ClpS from Paraburkholderia phymatum is an adapter protein that delivers substrates to the ATP-dependent Clp protease. The site considered here was a mostly helical surface with adjoining loops, and the binder was a helical miniprotein of 82 residues. All structures and outcomes below were computed, and none was measured.

Target sequence: MAIIPDKQDNTVLERQEQKLKPPAMFKVVLLNDDFTPMEFVVMIVQEYFNKDRETATQIMLKVHREGRGVCGVYTRDIASTKVEQVVTHARQAGHPLQCVMEEA

Starting binder: SDAELERLAEEFLRSGGSPRLRRRLVRKIVRDYGDRPYDAAFLVELLAEAGERSPDIARPVRELARAVREVGEEEARRRARQ

Structure prediction before any mutation:
């Protein structure tokens, strides 16, 4: 009877296939509150999500009216960095603005 | 509440800047955002920016912005007196 199959080649192929799969993507979402100024939200969206003023204003209005608004979609590491930057900036400015990420 | 503000804003713009609708908008903005004057000022700036894309509306939107500021300042002075 022949020798037991070598599993090493299968493991290498599986890692290559995983490297070729698209990364998971995450929405970065702002949540409404009654204390963060509207203009601050617009500035945050412009500064951290590369939106022009018109688009950032529409996102701010969606947050205000619907309770949440999607600012962008990124890979996990980029989304996590955006959340941290937004929250840090908001707290330094004295605002309770909440920013979260969720898988797209 | 914000849906009514937006409806009034659309009526105002459609009317070409009716002074009656301007007064209603000013009262609505100051009432809904009077304890947050930066938001009231910012909403006026947003309306003025929208009017800049339509020359027919730019002047009435600037008149609204001025009126909101004047009423907000009067309200602040009145509260400061007692």
């Amino acid at each position: 009877m022949a020798i037991i199959p070598d599993k090493q080649d299968n493991t290498v192929l599986e890692r290559q296939e995983q490297k070729l799969k698209p990364p998971a993507m995450f929405k970065v979402v702002l949540l409404n509150d009654d204390f963060t100024p509207m203009e601050f939200v617009v500035m945050i969206v412009q500064e951290y999500f590369n939106k022009d003023r018109e688009t950032a204003t529409q996102i701010m209005l969606k947050v205000h009216r619907e309770g949440r608004g999607v600012c962008g979609v990124y890979t996990r590491d980029i989304a996590s960095t955006k959340v941290e930057q937004v929250v840090t900036h908001a707290r330094q400015a004295g605002h309770p603005l909440q920013c979260v990420m969720e898988e797209a | 509440s914000d849906a009514e503000l937006e409806r009034l804003a659309e009526e105002f713009l459609r009317s070409g800047g009716s002074p009656r609708l301007r007064r209603r908008l000013v009262r609505k903005i100051v009432r809904d955002y009077g304890d947050r004057p930066y938001d009231a000022a910012f909403l006026v700036e947003l309306l003025a920016e929208a009017g800049e894309r339509s020359p027919d509306i730019a002047r009435p939107v600037r008149e609204l912005a001025r009126a909101v500021r004047e009423v907000g300042e009067e309200e602040a002075r009145r509260r400061a007196r007692q």

At the start, binder residues Y33, D39, F42 and L43 surrounded the target's M38. Binder E6, E49 and R53 formed salt bridges with target R65, R53 and E54, respectively. Each trial placed mutations in the best binder so far, called the parent sequence.

Trial 1 combined D39N and L64F, and the variant looked like a worse binder than the parent sequence in the prediction. In binder helix 3, D39 had rested against target M38 and hydrogen-bonded to its backbone, while L64 in helix 4 had no steady contact. The variant could not be placed confidently on the target, so its contacts were unknown and neither mutation could be blamed alone.

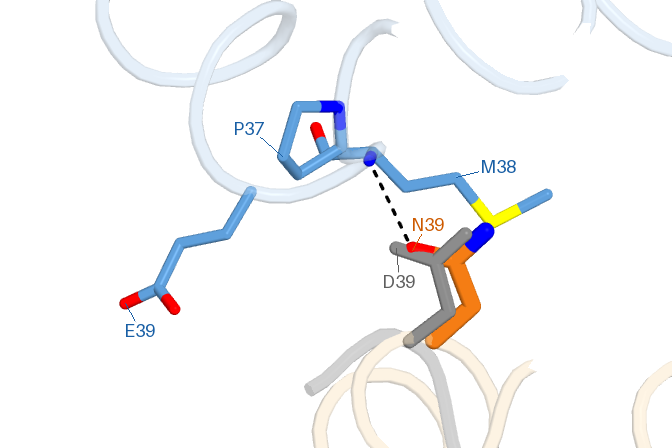
D39N near target P37, M38 and E39, with the old side chain in gray, the new one in orange and target residues in blue. Dashes in these pictures mark polar contacts in a single prediction; some don't hold up in repeat predictions, and the text doesn't count them.

When L46Q and E63L were introduced in trial 2, the predicted complex was weaker. L46 in binder helix 3 had lain against target T57, whereas E63 in helix 4 did not engage the target. A polar glutamine may have served that small nonpolar contact less well, but there was no reliable pose to confirm this.

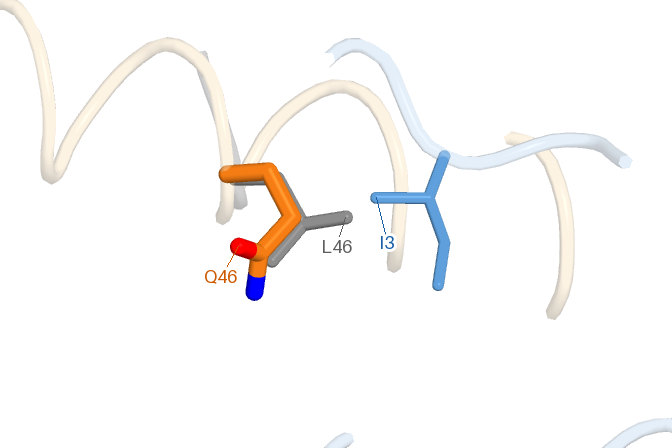
L46Q and target I3, with the old binder overlaid on the new pose.

Trial 3 set F42N and R53F against the parent sequence, and the predicted advantage went to the parent. Both positions lay in binder helix 3, where F42 had covered target M38, E39 and V42, and R53 had paired with target E54. The mutations removed an aromatic surface at one position and a positive charge at the other, and the resulting binding mode was uncertain.

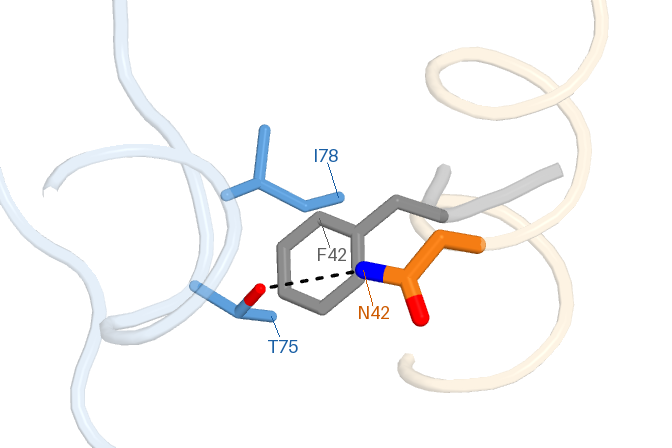
F42N and target T75 and I78, with the old binder overlaid on the new pose.

Relative to the parent sequence, R36G and F42H in trial 4 made a poorer predicted binder. Binder loop residue R36 had only grazed target D34 and T36. Glycine allows a loop more freedom, and histidine is more polar than the phenylalanine that had met target M38 and V42. Without a dependable pose, either remained only a possible cause.

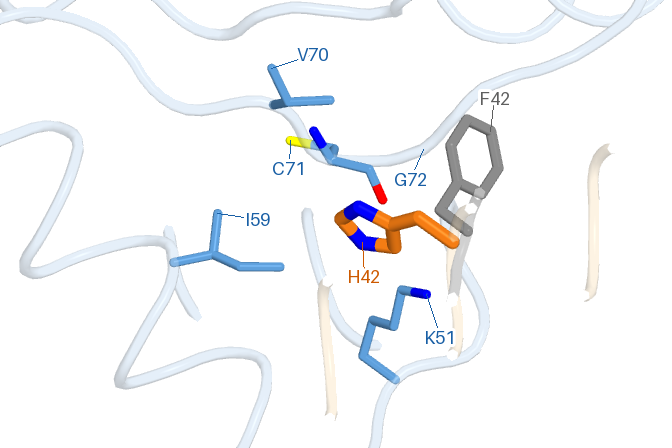
F42H and target K51, I59, V70, C71 and G72, with the old binder overlaid on the new pose.

Trial 5 made D2E and A9M in helix 1, and the variant was predicted to bind worse than the parent sequence. Binder D2 had touched and hydrogen-bonded to target H64, while A9 had no lasting contact. Glutamate kept the charge but lengthened the reach, and methionine added bulk. The model did not settle where either would lie on the target.

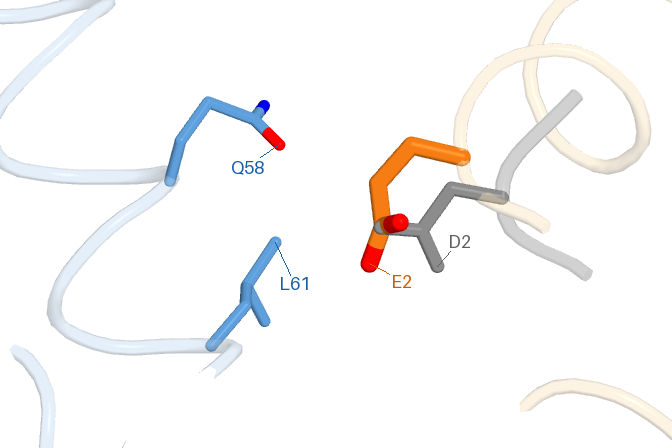
D2E and target Q58 and L61, with the old binder overlaid on the new pose.

With R36Y and F42H in trial 6, the computed complex was weaker. Tyrosine replaced the binder's loop arginine near target D34, histidine again replaced the ring over target M38, and no trustworthy pose emerged. F42H was common to this loss and that of trial 4, but it had not been tested alone.

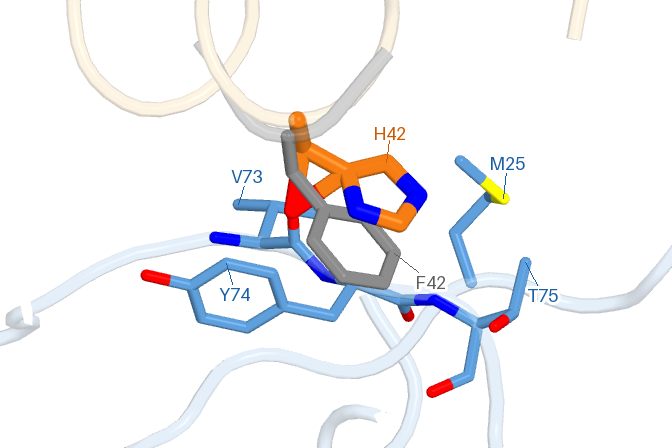
F42H and target M25, V73, Y74 and T75, with the old binder overlaid on the new pose.

Trial 7 compared Y33T plus R53A with the parent sequence, and predicted binding favored the variant. In binder helix 2, threonine kept the tyrosine's contact with target M38 but lost its hydrogen bond to H64, which instead bonded to the backbone of binder D32. A53 gave up the salt bridge to target E54.

Elsewhere, binder E6 and L46 lost their contacts with target R65 and T57, while binder D2 and K28 came near the like charges of target E66 and R65. These changes did not readily explain the gain. Both mutations were carried forward.

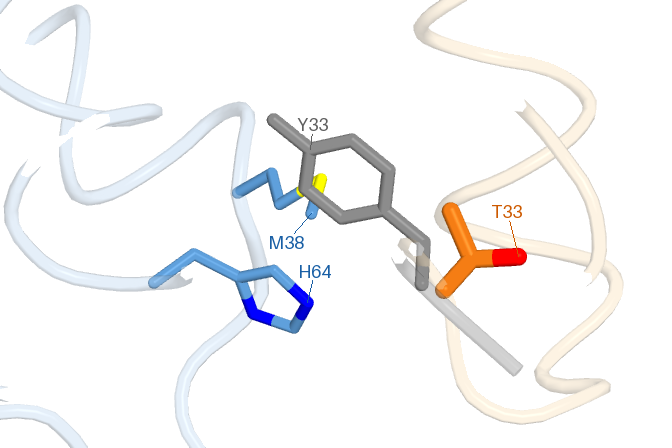
Y33T and target M38 and H64, with the old binder overlaid on the new pose.

Relative to this new parent sequence, D39N and A58E in trial 8 gave a far poorer predicted binder. Binder D39 had held the backbone of target M38, and A58 in helix 4 had no regular partner on the target. Asparagine could in principle make the same hydrogen bond, but the pose was too uncertain to reveal the cause of the loss.

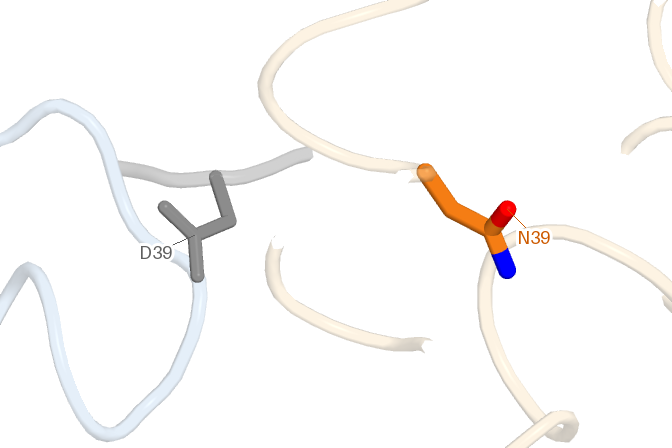
D39N with the old binder overlaid on the new pose and no target residue close enough to draw.

In trial 9, the variant with E45R and A48F looked far worse than the parent sequence in predicted binding. E45 in binder helix 3 had sat near the similarly charged target E39, so arginine was chemically plausible there. A48 had made no steady contact, and a bulky ring may have disturbed the binder's own packing. No reliable complex was available to check that inference.

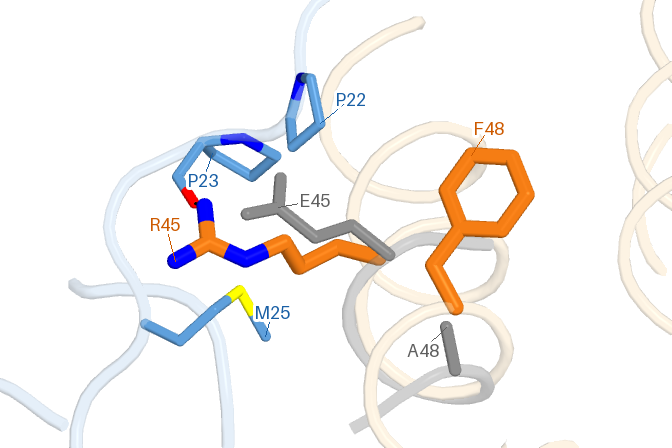
E45R and A48F and target P22, P23 and M25, with the old binder overlaid on the new pose.

When D35L, D39N and E45R were introduced in trial 10, the predicted complex was far tighter. Binder loop position 35, previously without a steady contact, now laid a leucine against target M38, a good match for methionine's nonpolar side chain. N39 preserved both the contact with M38 and the hydrogen bond to its backbone. R45 turned the repulsion with target E39 into a salt bridge.

The pose also shifted. In binder helix 4, A67 met target L61 and E70 formed a salt bridge with target R65. The like-charge pairings of binder D2 and K28 disappeared, as did the D32 hydrogen bond. D39N and E45R had each appeared in losing variants, a reminder that a combination's outcome does not judge each member. All three mutations entered the parent sequence.

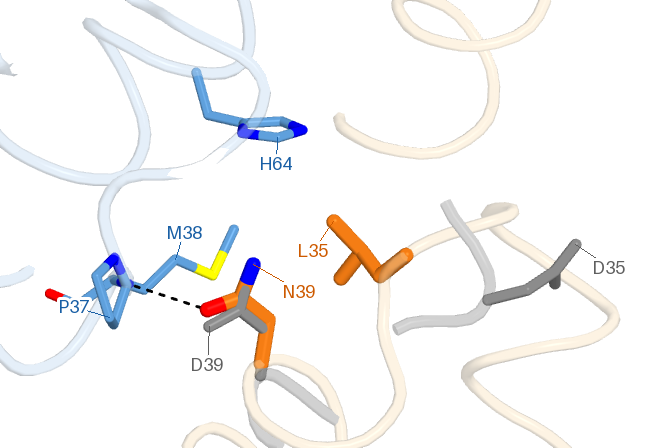
D39N and D35L with target P37, M38 and H64.

Trial 11 set R36K, F42G and E75L against the parent sequence, and predicted binding was roughly a tie. In the binder loop, K36 kept the hydrogen bond that R36 now made to the backbone of target D34, but lost contact with F35. G42 merely brushed target E39, and L75 in helix 4 gave up a hydrogen bond to target H64.

New contacts may have compensated, as binder R45 leaned on target E39, V71 reached M38, and R78 paired with D34. The F42 ring was thus dispensable in this combination, although the mutations were not kept.

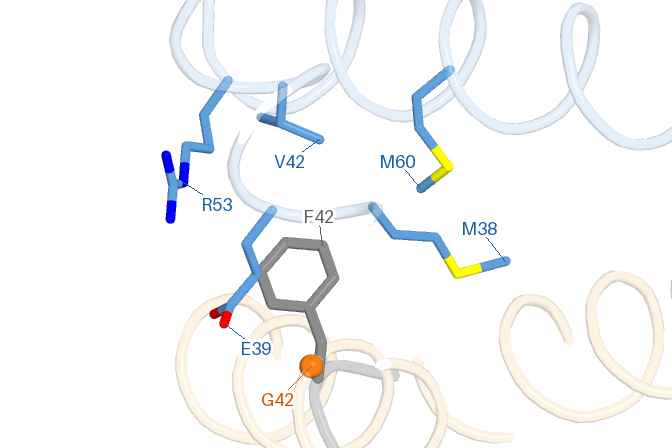
F42G with target M38, E39, V42, R53 and M60.

Compared with the parent sequence, L25A and A58E in trial 12 made a much poorer predicted binder. Neither position, in binder helices 2 and 4, steadily touched the target before or after. Binder L35 and E74 lost contact with target M38 and R65, although E75 gained packing against H64 and R78 a salt bridge with D34. The effect was probably indirect, perhaps through altered packing between the binder's helices.

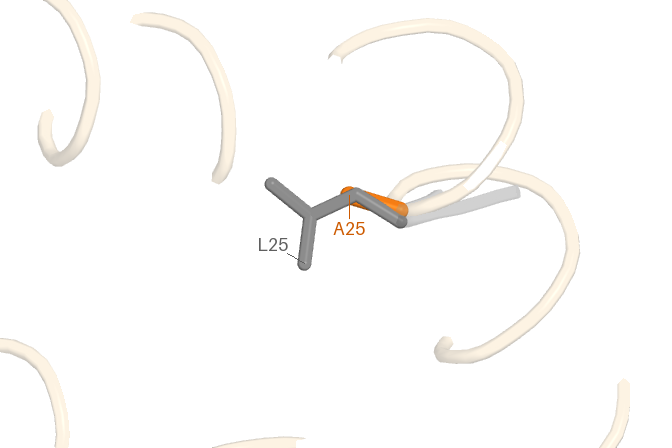
L25A, with no target residue close enough to draw.

Trial 13 combined Y38K, F42N and A67Y, and the variant was modelled as a far worse binder than the parent sequence. Y38 in binder helix 3 had hydrogen-bonded to the backbone of target F35 and lain against P37, a natural partner for an aromatic ring. That ring and F42's were removed, while the small A67 facing target L61 became bulky. Lost packing or crowding could have mattered, but the new pose was unresolved.

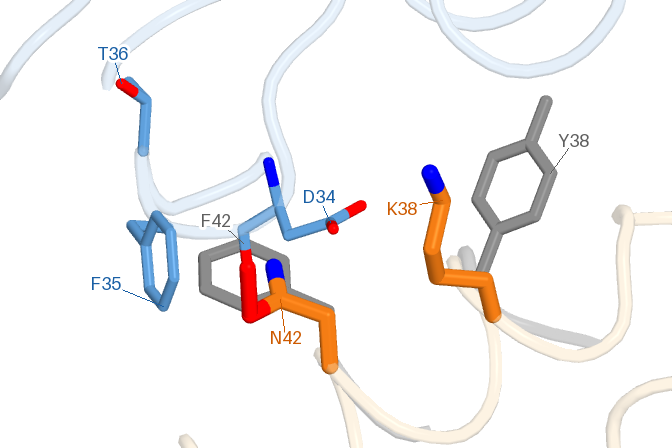
F42N and Y38K and target D34, F35 and T36, with the old binder overlaid on the new pose.

With L46K and E70H in trial 14, the computed complex was far weaker. Binder L46 had only skimmed target R53 and T57. Lysine reached T57 and paired with E54, but also brought its positive charge near target R53. H70 stayed against target R65 without the glutamate's salt bridge.

Binder E49 and E75 also approached the acidic target residues E54 and D34, and binder A67 left target L61, though F42 gained contact with M60. Poorer charge matching was a plausible explanation.

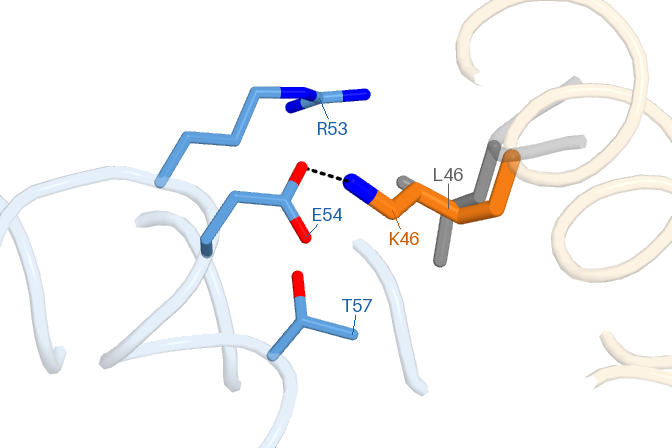
L46K with target R53, E54 and T57.

Trial 15 weighed A53R and V71I against the parent sequence, and the predicted advantage went to the variant. The restored binder R53 made only glancing contact with target E54. In helix 4, I71 rested on target H64 as valine had, with a slightly larger nonpolar side chain. Binder F42 extended to target M60 and R78 paired with D34, although E75 also neared D34 and A67 lost target L61. The gain could not be assigned to either mutation alone, and both were kept.

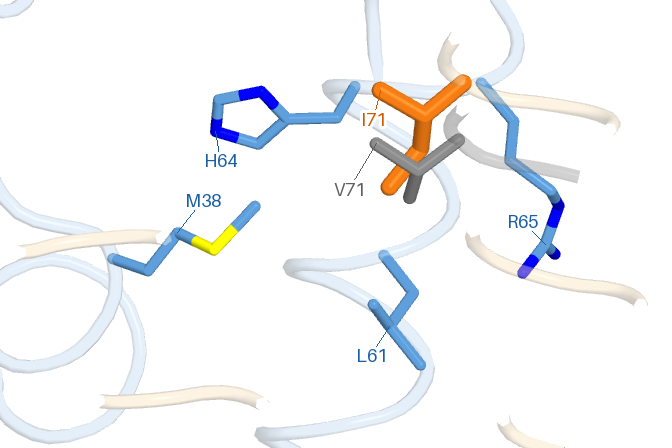
V71I with target M38, L61, H64 and R65.

This variant was the best overall and was predicted to bind far better than the start, with a confidently modelled interface. It carried Y33T, D35L, D39N, E45R and V71I, with position 53 back to arginine.

Final binder: SDAELERLAEEFLRSGGSPRLRRRLVRKIVRDTGLRPYNAAFLVRLLAEAGERSPDIARPVRELARAVREIGEEEARRRARQ

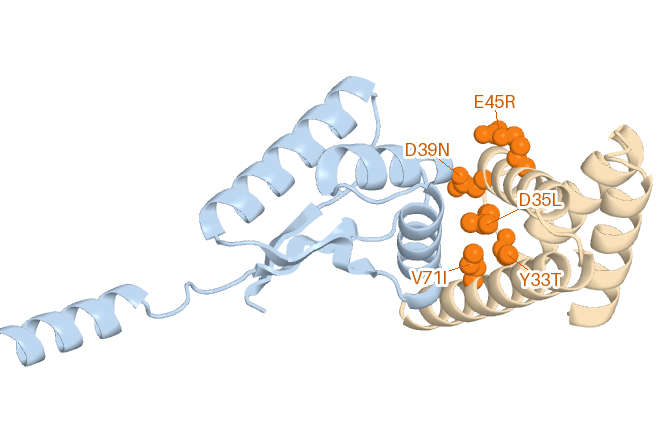
The final complex, with the target in pale blue, the binder in pale orange and side chains that differ from the start as orange spheres.

Overall, the predictions favored a binder that surrounded target M38 with nonpolar side chains, here L35, F42 and L43, and set another, I71, against target H64. Binder R36, Y38 and N39 supplied hydrogen bonds to the target backbone at D34, F35 and M38. Around this center the favored design matched charges, with basic R45 and R78 facing target E39 and D34, and acidic E49 and E70 facing target R53 and R65.

The predictions disfavored combinations that put asparagine or histidine at binder position 42, although one with glycine was tolerated. They also went against variants with glutamine or lysine at 46, glutamate at 58, or loss of the ring at 38 or the acid at 70. Since every trial changed several residues, these were predicted preferences among combinations, and no single substitution was isolated.